The target is a TIGR00725 family protein from Candidatus Marinimicrobia, and the sequence used here may be a single domain of it.

Target sequence: MKHKKHIIAVFGGREADQKVLEEAELFGQLAAEAGWIIICGGKGGVMEAVCRGVDAKGGISVGLLPEGNDLEVNEYVSIPLATGLGYARNEVLALACHAACAFGGKYGTLSEIAHALNNQKPVASVESWKIYGVHECKHAREAFEWIQAQLK

Starting minibinder, 63 residues: SKKELKKEATKIKAMIDKDENGEGEAIVIYEFPDGLAVVRLLDVFVKSEEELEKVVEEYLKKQ

Structure prediction before any mutation:
Amino acid sequence: MKHKKHIIAVFGGREADQKVLEEAELFGQLAAEAGWIIICGGKGGVMEAVCRGVDAKGGISVGLLPEGNDLEVNEYVSIPLATGLGYARNEVLALACHAACAFGGKYGTLSEIAHALNNQKPVASVESWKIYGVHECKHAREAFEWIQAQLK
Amino acid sequence: SKKELKKEATKIKAMIDKDENGEGEAIVIYEFPDGLAVVRLLDVFVKSEEELEKVVEEYLKKQ
């Protein structure tokens, strides 16, 4: 059907440099304008920044929380999902998405990236790990455009 | 390939993708010239650096 919604995962830590947070927010804006659904861990830092960008443009974000409650979900998430899955949450993120984008440094996102690559999902990065199989980008717009090309 | 990864990597290291208790998934990282990395999940949850070392040692021996 021509109305299929693309689900894009965003990986990133609870703490990140201001530049990284700005790139994540821009990515969220671009994703919302494209009609993508953003899925993430739903907490602070990069996750909050991307959800803020999505919200600013009237888009939809899903926060997939590892706990059995949504007490730590950031205020910008559209749909908080308390799963209680703990670490299994990372595999669900990877399986549910059609593509992913990682924002930030070498730590805090590696497991999420590895799960996505293991499930043969396209993965872009901005200011993140230099990992084989990941499309390294300097800016959110580059990552957005690359992901858009991977989807069709 | 796994054989090529072991042969050509300049460094092999491991880490726990930690939660607030220092526990998490065990990961092996193969580092290459120019800073490129290949990441492998061991599909094992570990609770300490000691457990990490044990599971990584077993993983690498099988390659």
């Amino acid at each position: 059907m021509k109305h299929k919604k693309h689900i894009i995962a965003v990986f990133g830590g609870r703490e990140a440099d201001q530049k990284v947070l700005e790139e994540a927010e821009l990515f969220g804006q671009l994703a919302a304008e494209a009609g993508w659904i953003i899925i993430c861990g739903g907490k602070g830092g990069v996750m909050e920044a991307v959800c803020r960008g999505v919200d600013a443009k009237g888009g939809i974000s899903v926060g997939l929380l590892p706990e059995g409650n949504d007490l730590e979900v950031n205020e910008y998430v559209s749909i908080p999902l308390a799963t209680g899955l703990g670490y299994a949450r990372n595999e669900v993120l990877a399986l549910a998405c059609h593509a992913a984008c990682a924002f930030g440094g070498k730590y805090g996102t590696l497991s999420e990236i590895a799960h996505a690559l293991n499930n043969q999902k396209p993965v872009a990065s901005v200011e993140s790990w230099k990992i084989y199989g990941v499309h390294e980008c300097k800016h959110a717009r580059e990552a957005f455009e690359w992901i858009q090309a991977q989807l069709k | 390939s796994k054989k090529e990864l072991k042969k050509e990597a300049t460094k092999i290291k491991a880490m726990i993708d930690k939660d607030e208790n220092g526990e998490g998934e065990a990961i092996v990282i193969y580092e290459f010239p120019d800073g490129l990395a290949v990441v492998r999940l061991l599909d094992v949850f570990v609770k300490s650096e000691e457990e990490l070392e044990k599971v990584v040692e077993e993983y690498l021996k099988k390659q």

Every structure and outcome here comes from computation, with no affinity measured.

The binder rests its β-strands against a largely helical surface of the target. Its third strand runs alongside a target loop, where binder A37 forms backbone hydrogen bonds with K130 and Y132, and binder L36, V38 and V39 pack against the K130–Y132 stretch. Binder M15, I27, I29 and L41 cover the target's helical face from Y107 to H115, with I29 also reaching W129. From the binder's loops, D17 and E25 hydrogen-bond to target S111, E25 also bonds to H115, and E25 and F45 lie against Y87.

Each design is made from, and compared with, the best so far, called the baseline. Substitutions are always in the binder, and residues numbered above 63 always belong to the target.

## Design 1

M15→W + A37→Y + F45→V changes three contact sites. M15 touches target Y107 and L110, A37 pairs with the loop backbone, and F45 lies on Y87.

The design scores far above the start and becomes the baseline. Y37 preserves the backbone pairing and adds ring packing against target W129. W15 contacts only Y107, and V45 stays on Y87. Binder D19 and E23 also come to rest on Y87, with D19 touching G86 and bonding to the Y87 backbone, while E25 loses its bond to S111 and L41 its contact with A114. Both the aromatic packing and the new loop contacts could help, but no single substitution can be credited.

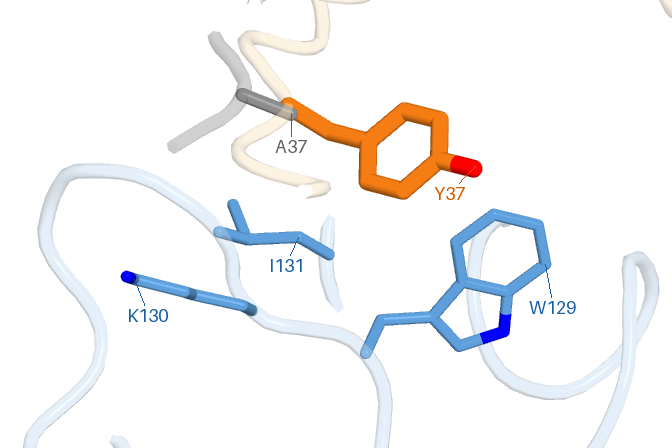
A37→Y beside target W129, K130 and I131, with the old side chain in gray, the new one in orange and the target's residues in blue. In every panel, a dashed line is a polar contact in that particular model; the text follows the consensus of the predictions, so the two can differ.

## Design 2

In D19→E + L36→F + L41→Y, each side chain grows. D19 sits on target G86 and Y87, L36 on K130 and Y132, and L41 on H115 and N118.

The combination is computed to be highly unfavorable, and the model cannot place the binder with confidence. Glutamate may overshoot the backbone bond that D19 makes, or tyrosine may crowd the target helix, but the causes cannot be separated.

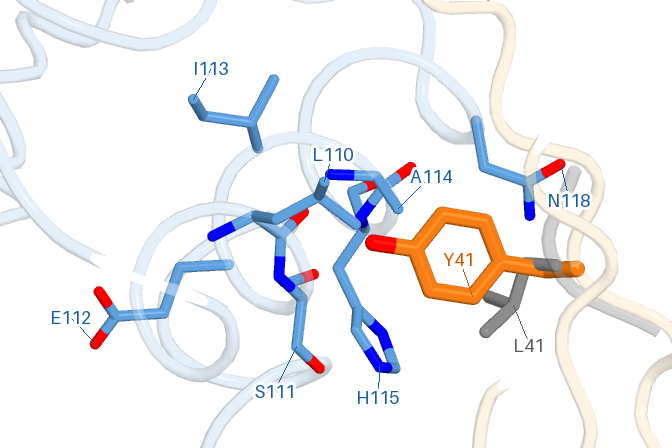
L41→Y laid onto the earlier design's pose, near target A114, H115 and N118.

## Design 3

D19→Y + E20→H + G35→H introduces three rings. D19 holds the backbone of target Y87, whereas E20 only grazes E67 and G35 only grazes K130.

This design underperforms badly in silico and yields no reliable complex. D19 has the most contacts to lose, which makes it a suspect, although replacing G35 could also strain the entry to the binder's third strand.

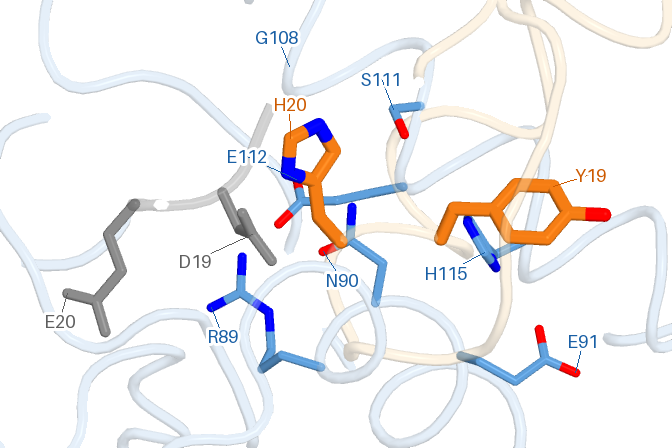
D19→Y and E20→H laid onto the earlier design's pose, with target residues including R89, N90, E91 and S111.

## Design 4

L36→K is made alone, at a position where leucine packs against target K130 and Y132.

It scores above the baseline and is carried forward. K36 retains that packing and adds a salt bridge to target E136, while binder D34 gains a hydrogen bond to Y132. Lysine probably suits the site because its hydrocarbon stem can stand in for leucine while its charged tip reaches the acid.

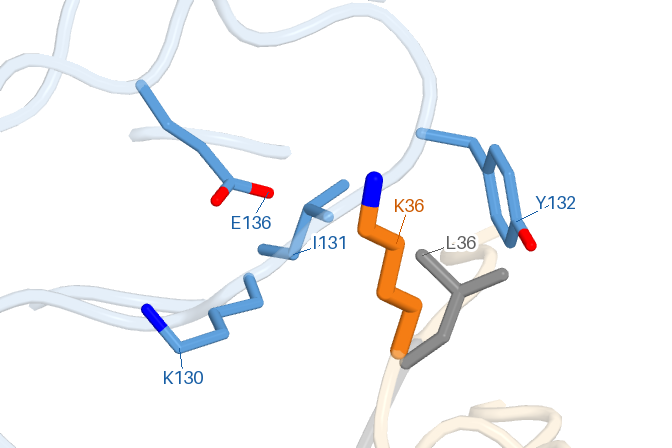
L36→K with target K130, I131, Y132 and E136.

## Design 5

L41→Q puts a polar side chain of similar size where leucine rests on target H115 and N118.

The design falls far below the baseline, with no dependable binding mode. The loss belongs to this substitution and suggests that a nonpolar surface is useful here, though there are no new contacts to confirm the reason.

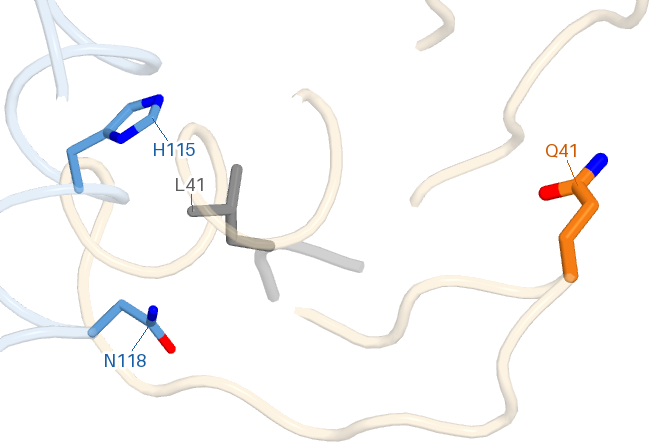
L41→Q laid onto the earlier design's pose, beside target H115 and N118.

## Design 6

D17→Y + K36→L + Y37→A alters one loop residue and restores two starting residues. In the baseline, D17 bonds to target N90 and touches S111, K36 pairs with E136, and Y37 packs on W129.

The result is computed to be strongly unfavorable, and the binder's placement becomes uncertain. Reverting K36 gives up a known gain, and alanine cannot supply the ring against W129. Tyrosine may also be too bulky for the polar site of D17, but its share of the loss is unknown.

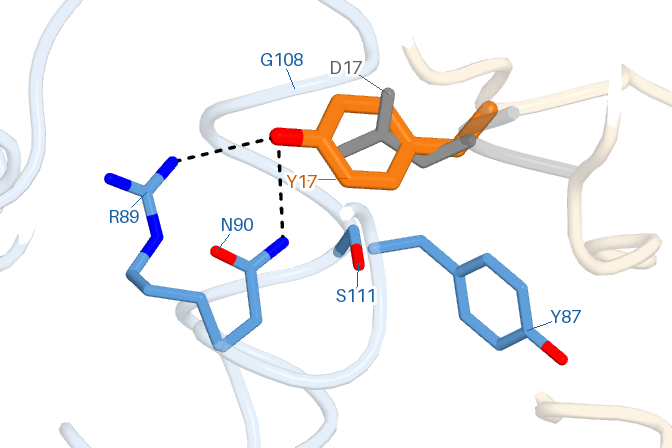
D17→Y among target Y87, R89, N90, G108 and S111.

## Design 7

The substitutions are W15→Y + E25→T + R40→T. W15 lies against target Y107 and E25 against Y87, while R40 has no persistent target contact.

This design outperforms the baseline in silico, and all three substitutions are kept. Y15 still packs on Y107, T25 only brushes Y87 and H115, and T40 makes no lasting contact. These contacts do not explain the gain. Threonine's preference for extended backbones might steady the binder's sheet.

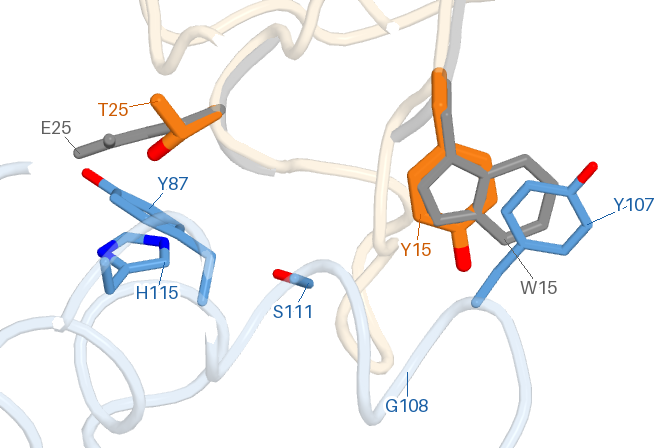
W15→Y and E25→T with target Y87, Y107, G108, S111 and H115.

## Design 8

F32→M + Y37→F + V45→L exchanges side chains for nonpolar alternatives. F32 makes marginal contact with target Y132, Y37 packs on W129, and V45 touches Y87.

The design scores level with the baseline, which stays in place. M32 packs on Y132, F37 keeps both the W129 contact and the backbone pairing, and L45 remains on Y87, although binder E23 leaves it. These sites may be tolerant, or small gains and losses may cancel.

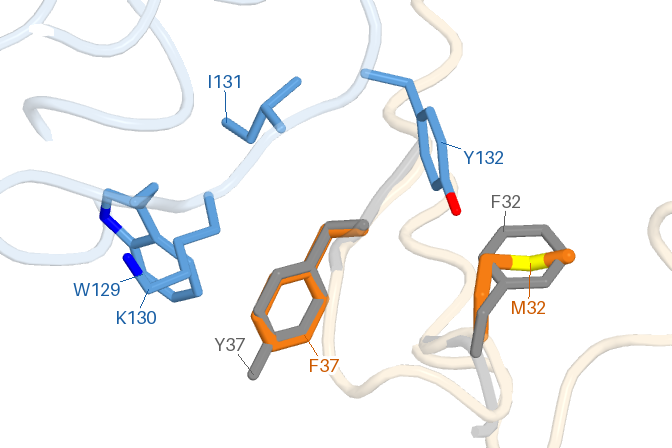
Y37→F and F32→M along target W129, K130, I131 and Y132.

## Design 9

D19→S shortens and neutralizes the residue that touches target G86 and bonds to the backbone of Y87.

The substitution is computed to be unfavorable. S19 still contacts G86 and Y87, but the hydrogen bond is gone. Aspartate appears to offer the reach and geometry to accept that bond, which mere proximity does not replace.

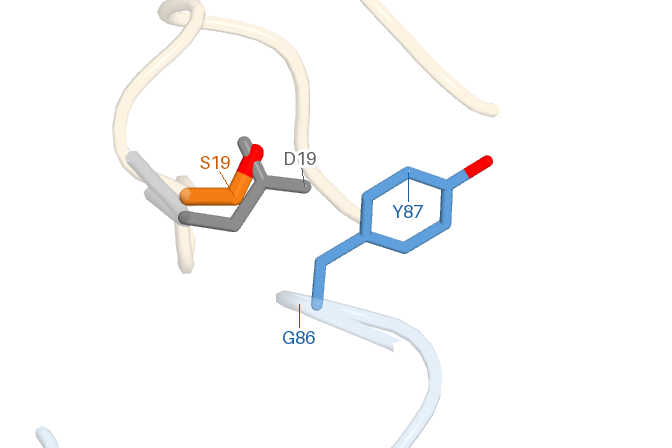
D19→S next to target G86 and Y87.

## Design 10

L41→Q returns, now on the baseline from design 7, where leucine still contacts target H115 and N118.

It scores below the baseline, though less severely than before. This time the complex is modelled, with Q41 packing on A114 and H115 and hydrogen-bonding to N118, and binder T25 bonding to H115. The added bonds apparently do not repay the cost of partly burying a polar amide in place of leucine. The size of the penalty seems to depend on the rest of the binder.

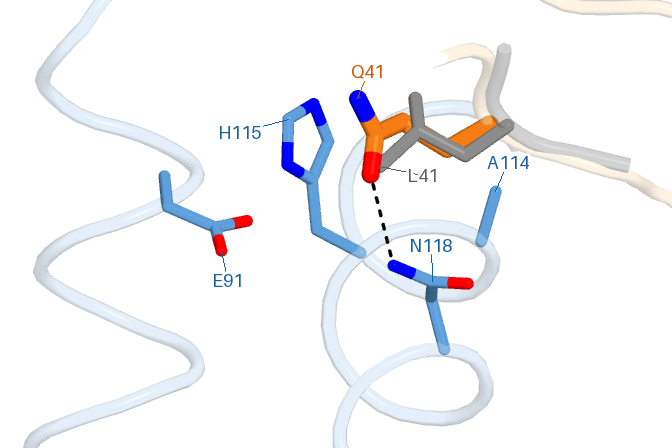
L41→Q with target E91, A114, H115 and N118.

## Design 11

Y37→F, on its own, removes the hydroxyl from the ring that packs against target W129.

In silico the change is essentially neutral, and Y37 is retained. F37 makes the same packing and backbone contacts, and binder F32 now packs on Y132. The hydroxyl therefore seems dispensable, with either ring serving against the tryptophan.

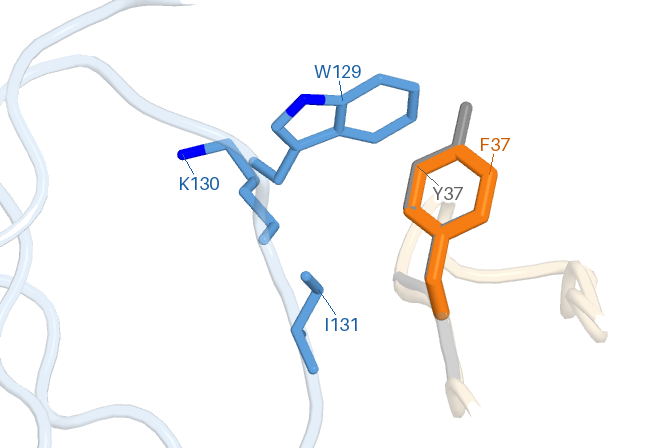
Y37→F beside target W129, K130 and I131.

## Design 12

D19→I + E23→L + V39→M replaces two acids and lengthens a nonpolar residue. D19 and E23 both contact target Y87, and V39 nestles among L110, A114 and I131.

The design scores far below the baseline and has no trustworthy pose. Isoleucine cannot make the side-chain hydrogen bond of D19, and methionine may overfill the space around V39. Either could contribute, as could the change at 23.

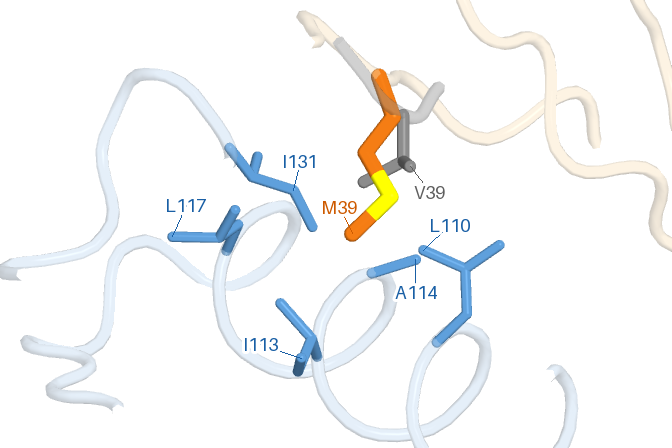
V39→M among target L110, I113, A114, L117 and I131.

## Design 13

D19→Y + G24→V + V39→W adds bulk at each position. D19 bonds to the target's Y87 backbone, G24 lightly touches Y87, and V39 contacts L110, A114 and I131.

The combination underperforms by a wide margin in silico, again without a credible placement. Tryptophan is probably hard to accommodate in a site that valine fills. However, the design also gives up D19 and a flexible loop glycine, so the blame cannot be assigned.

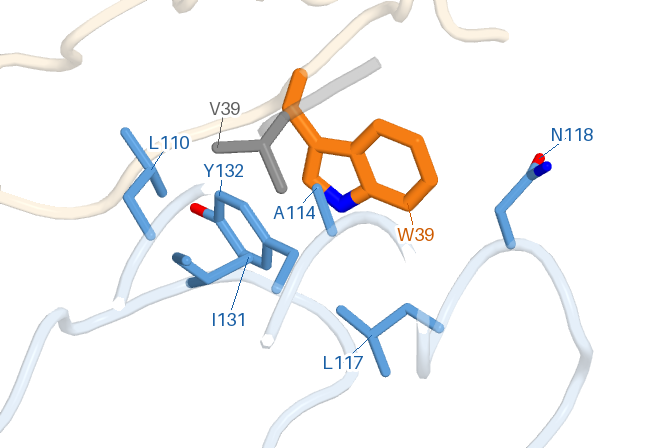
V39→W with target L110, A114, L117, N118, I131 and Y132.

## Design 14

D19→E + I29→E + L41→P spans the interface. D19 holds the backbone of target Y87, I29 covers Y107 and L110, and L41 meets H115 and N118.

This set is computed to be very unfavorable. E19 touches P66, G86 and Y87 but lacks the backbone bond. E29 bonds to Y107 and leaves L110, while P41 contacts A114, H115 and N118. Binder Y15 gains packing on L110 and hydrogen bonds to S111. These additions are likely outweighed by some mix of the lost bond, a charge beside a nonpolar patch, and a proline within a strand.

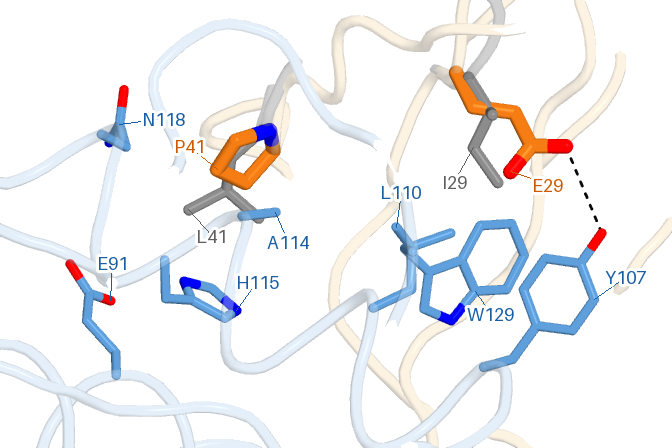
L41→P and I29→E with target residues including Y107, L110, A114, H115 and N118.

## Design 15

In E23→S + V38→R + V39→L, the outgoing residues touch target Y87, Y132 and the L110–A114–I131 patch, respectively.

The design scores far below the baseline. S23 and L39 keep the same partners, while R38 retains only a faint contact with Y132. Binder I27 gains contact with A114, and F32 with Y132. Such modest changes do not fully explain the drop. Losing two β-branched valines may weaken the pairing strand, and leucine may fit the patch less closely.

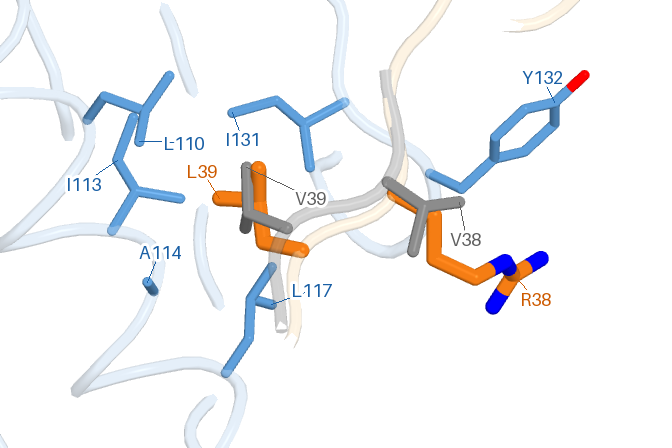
V39→L and V38→R with target residues including L110, A114, I131 and Y132.

## Design 16

V39→Y is tested alone, replacing the valine that sits among target L110, A114 and I131.

It underperforms sharply in silico. Y39 loses L110 and I131, packs instead on A114 and L117, and hydrogen-bonds to the backbone at A114 and N118. Binder L41 also picks up A114. The ring appears too large for the original site, and its new contacts do not compensate. This agrees with the poor results of the designs carrying methionine, tryptophan or leucine here.

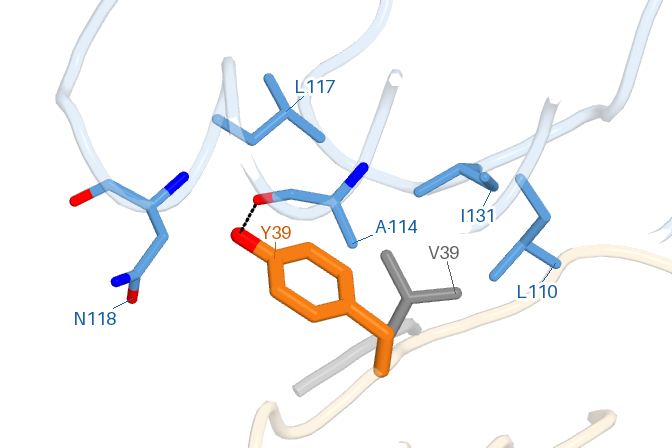
V39→Y among target L110, A114, L117, N118 and I131.

## The resulting binder

Design 7 is the best overall. It scores far above the start, has a confidently predicted interface, and carries M15→Y + E25→T + L36→K + A37→Y + R40→T + F45→V.

Final sequence: SKKELKKEATKIKAYIDKDENGEGTAIVIYEFPDGKYVVTLLDVVVKSEEELEKVVEEYLKKQ

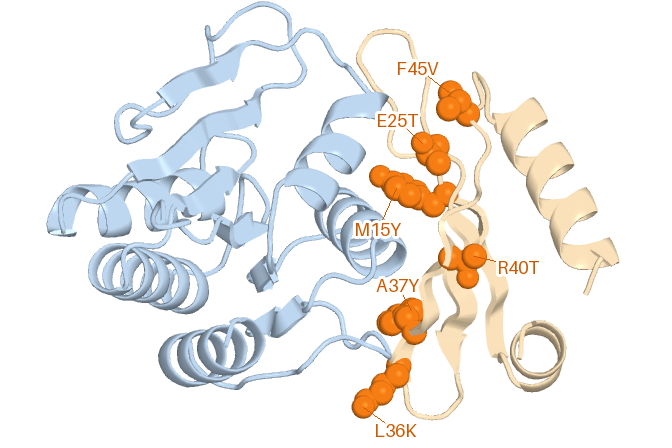
The whole final complex, with the target in pale blue, the binder in pale orange and the side chains that differ from the start as orange spheres.

## What the predictions favor

The predictions favor a binder strand that pairs with the target backbone at K130 and Y132. Along it, lysine at binder position 36 reaches E136, and tyrosine or phenylalanine at 37 covers W129. A compact valine at 39 suits the patch formed by L110, A114 and I131, and leucine at 41 is preferred to glutamine against H115 and N118. In the binder's loop, aspartate at 19 is favored for its bond to the Y87 backbone.

Other choices are supported only by designs with several substitutions. These are binder Y15 on target Y107, D17 at N90 and S111, I29 on Y107 and L110, and V38 on Y132. Positions 32 and 45 appear to accept other nonpolar residues.

The changes to avoid are enlarging V39, making position 41 polar and giving up D19. On this target, extra hydrogen bonds are not predicted to help when they come at the expense of well-fitted nonpolar packing.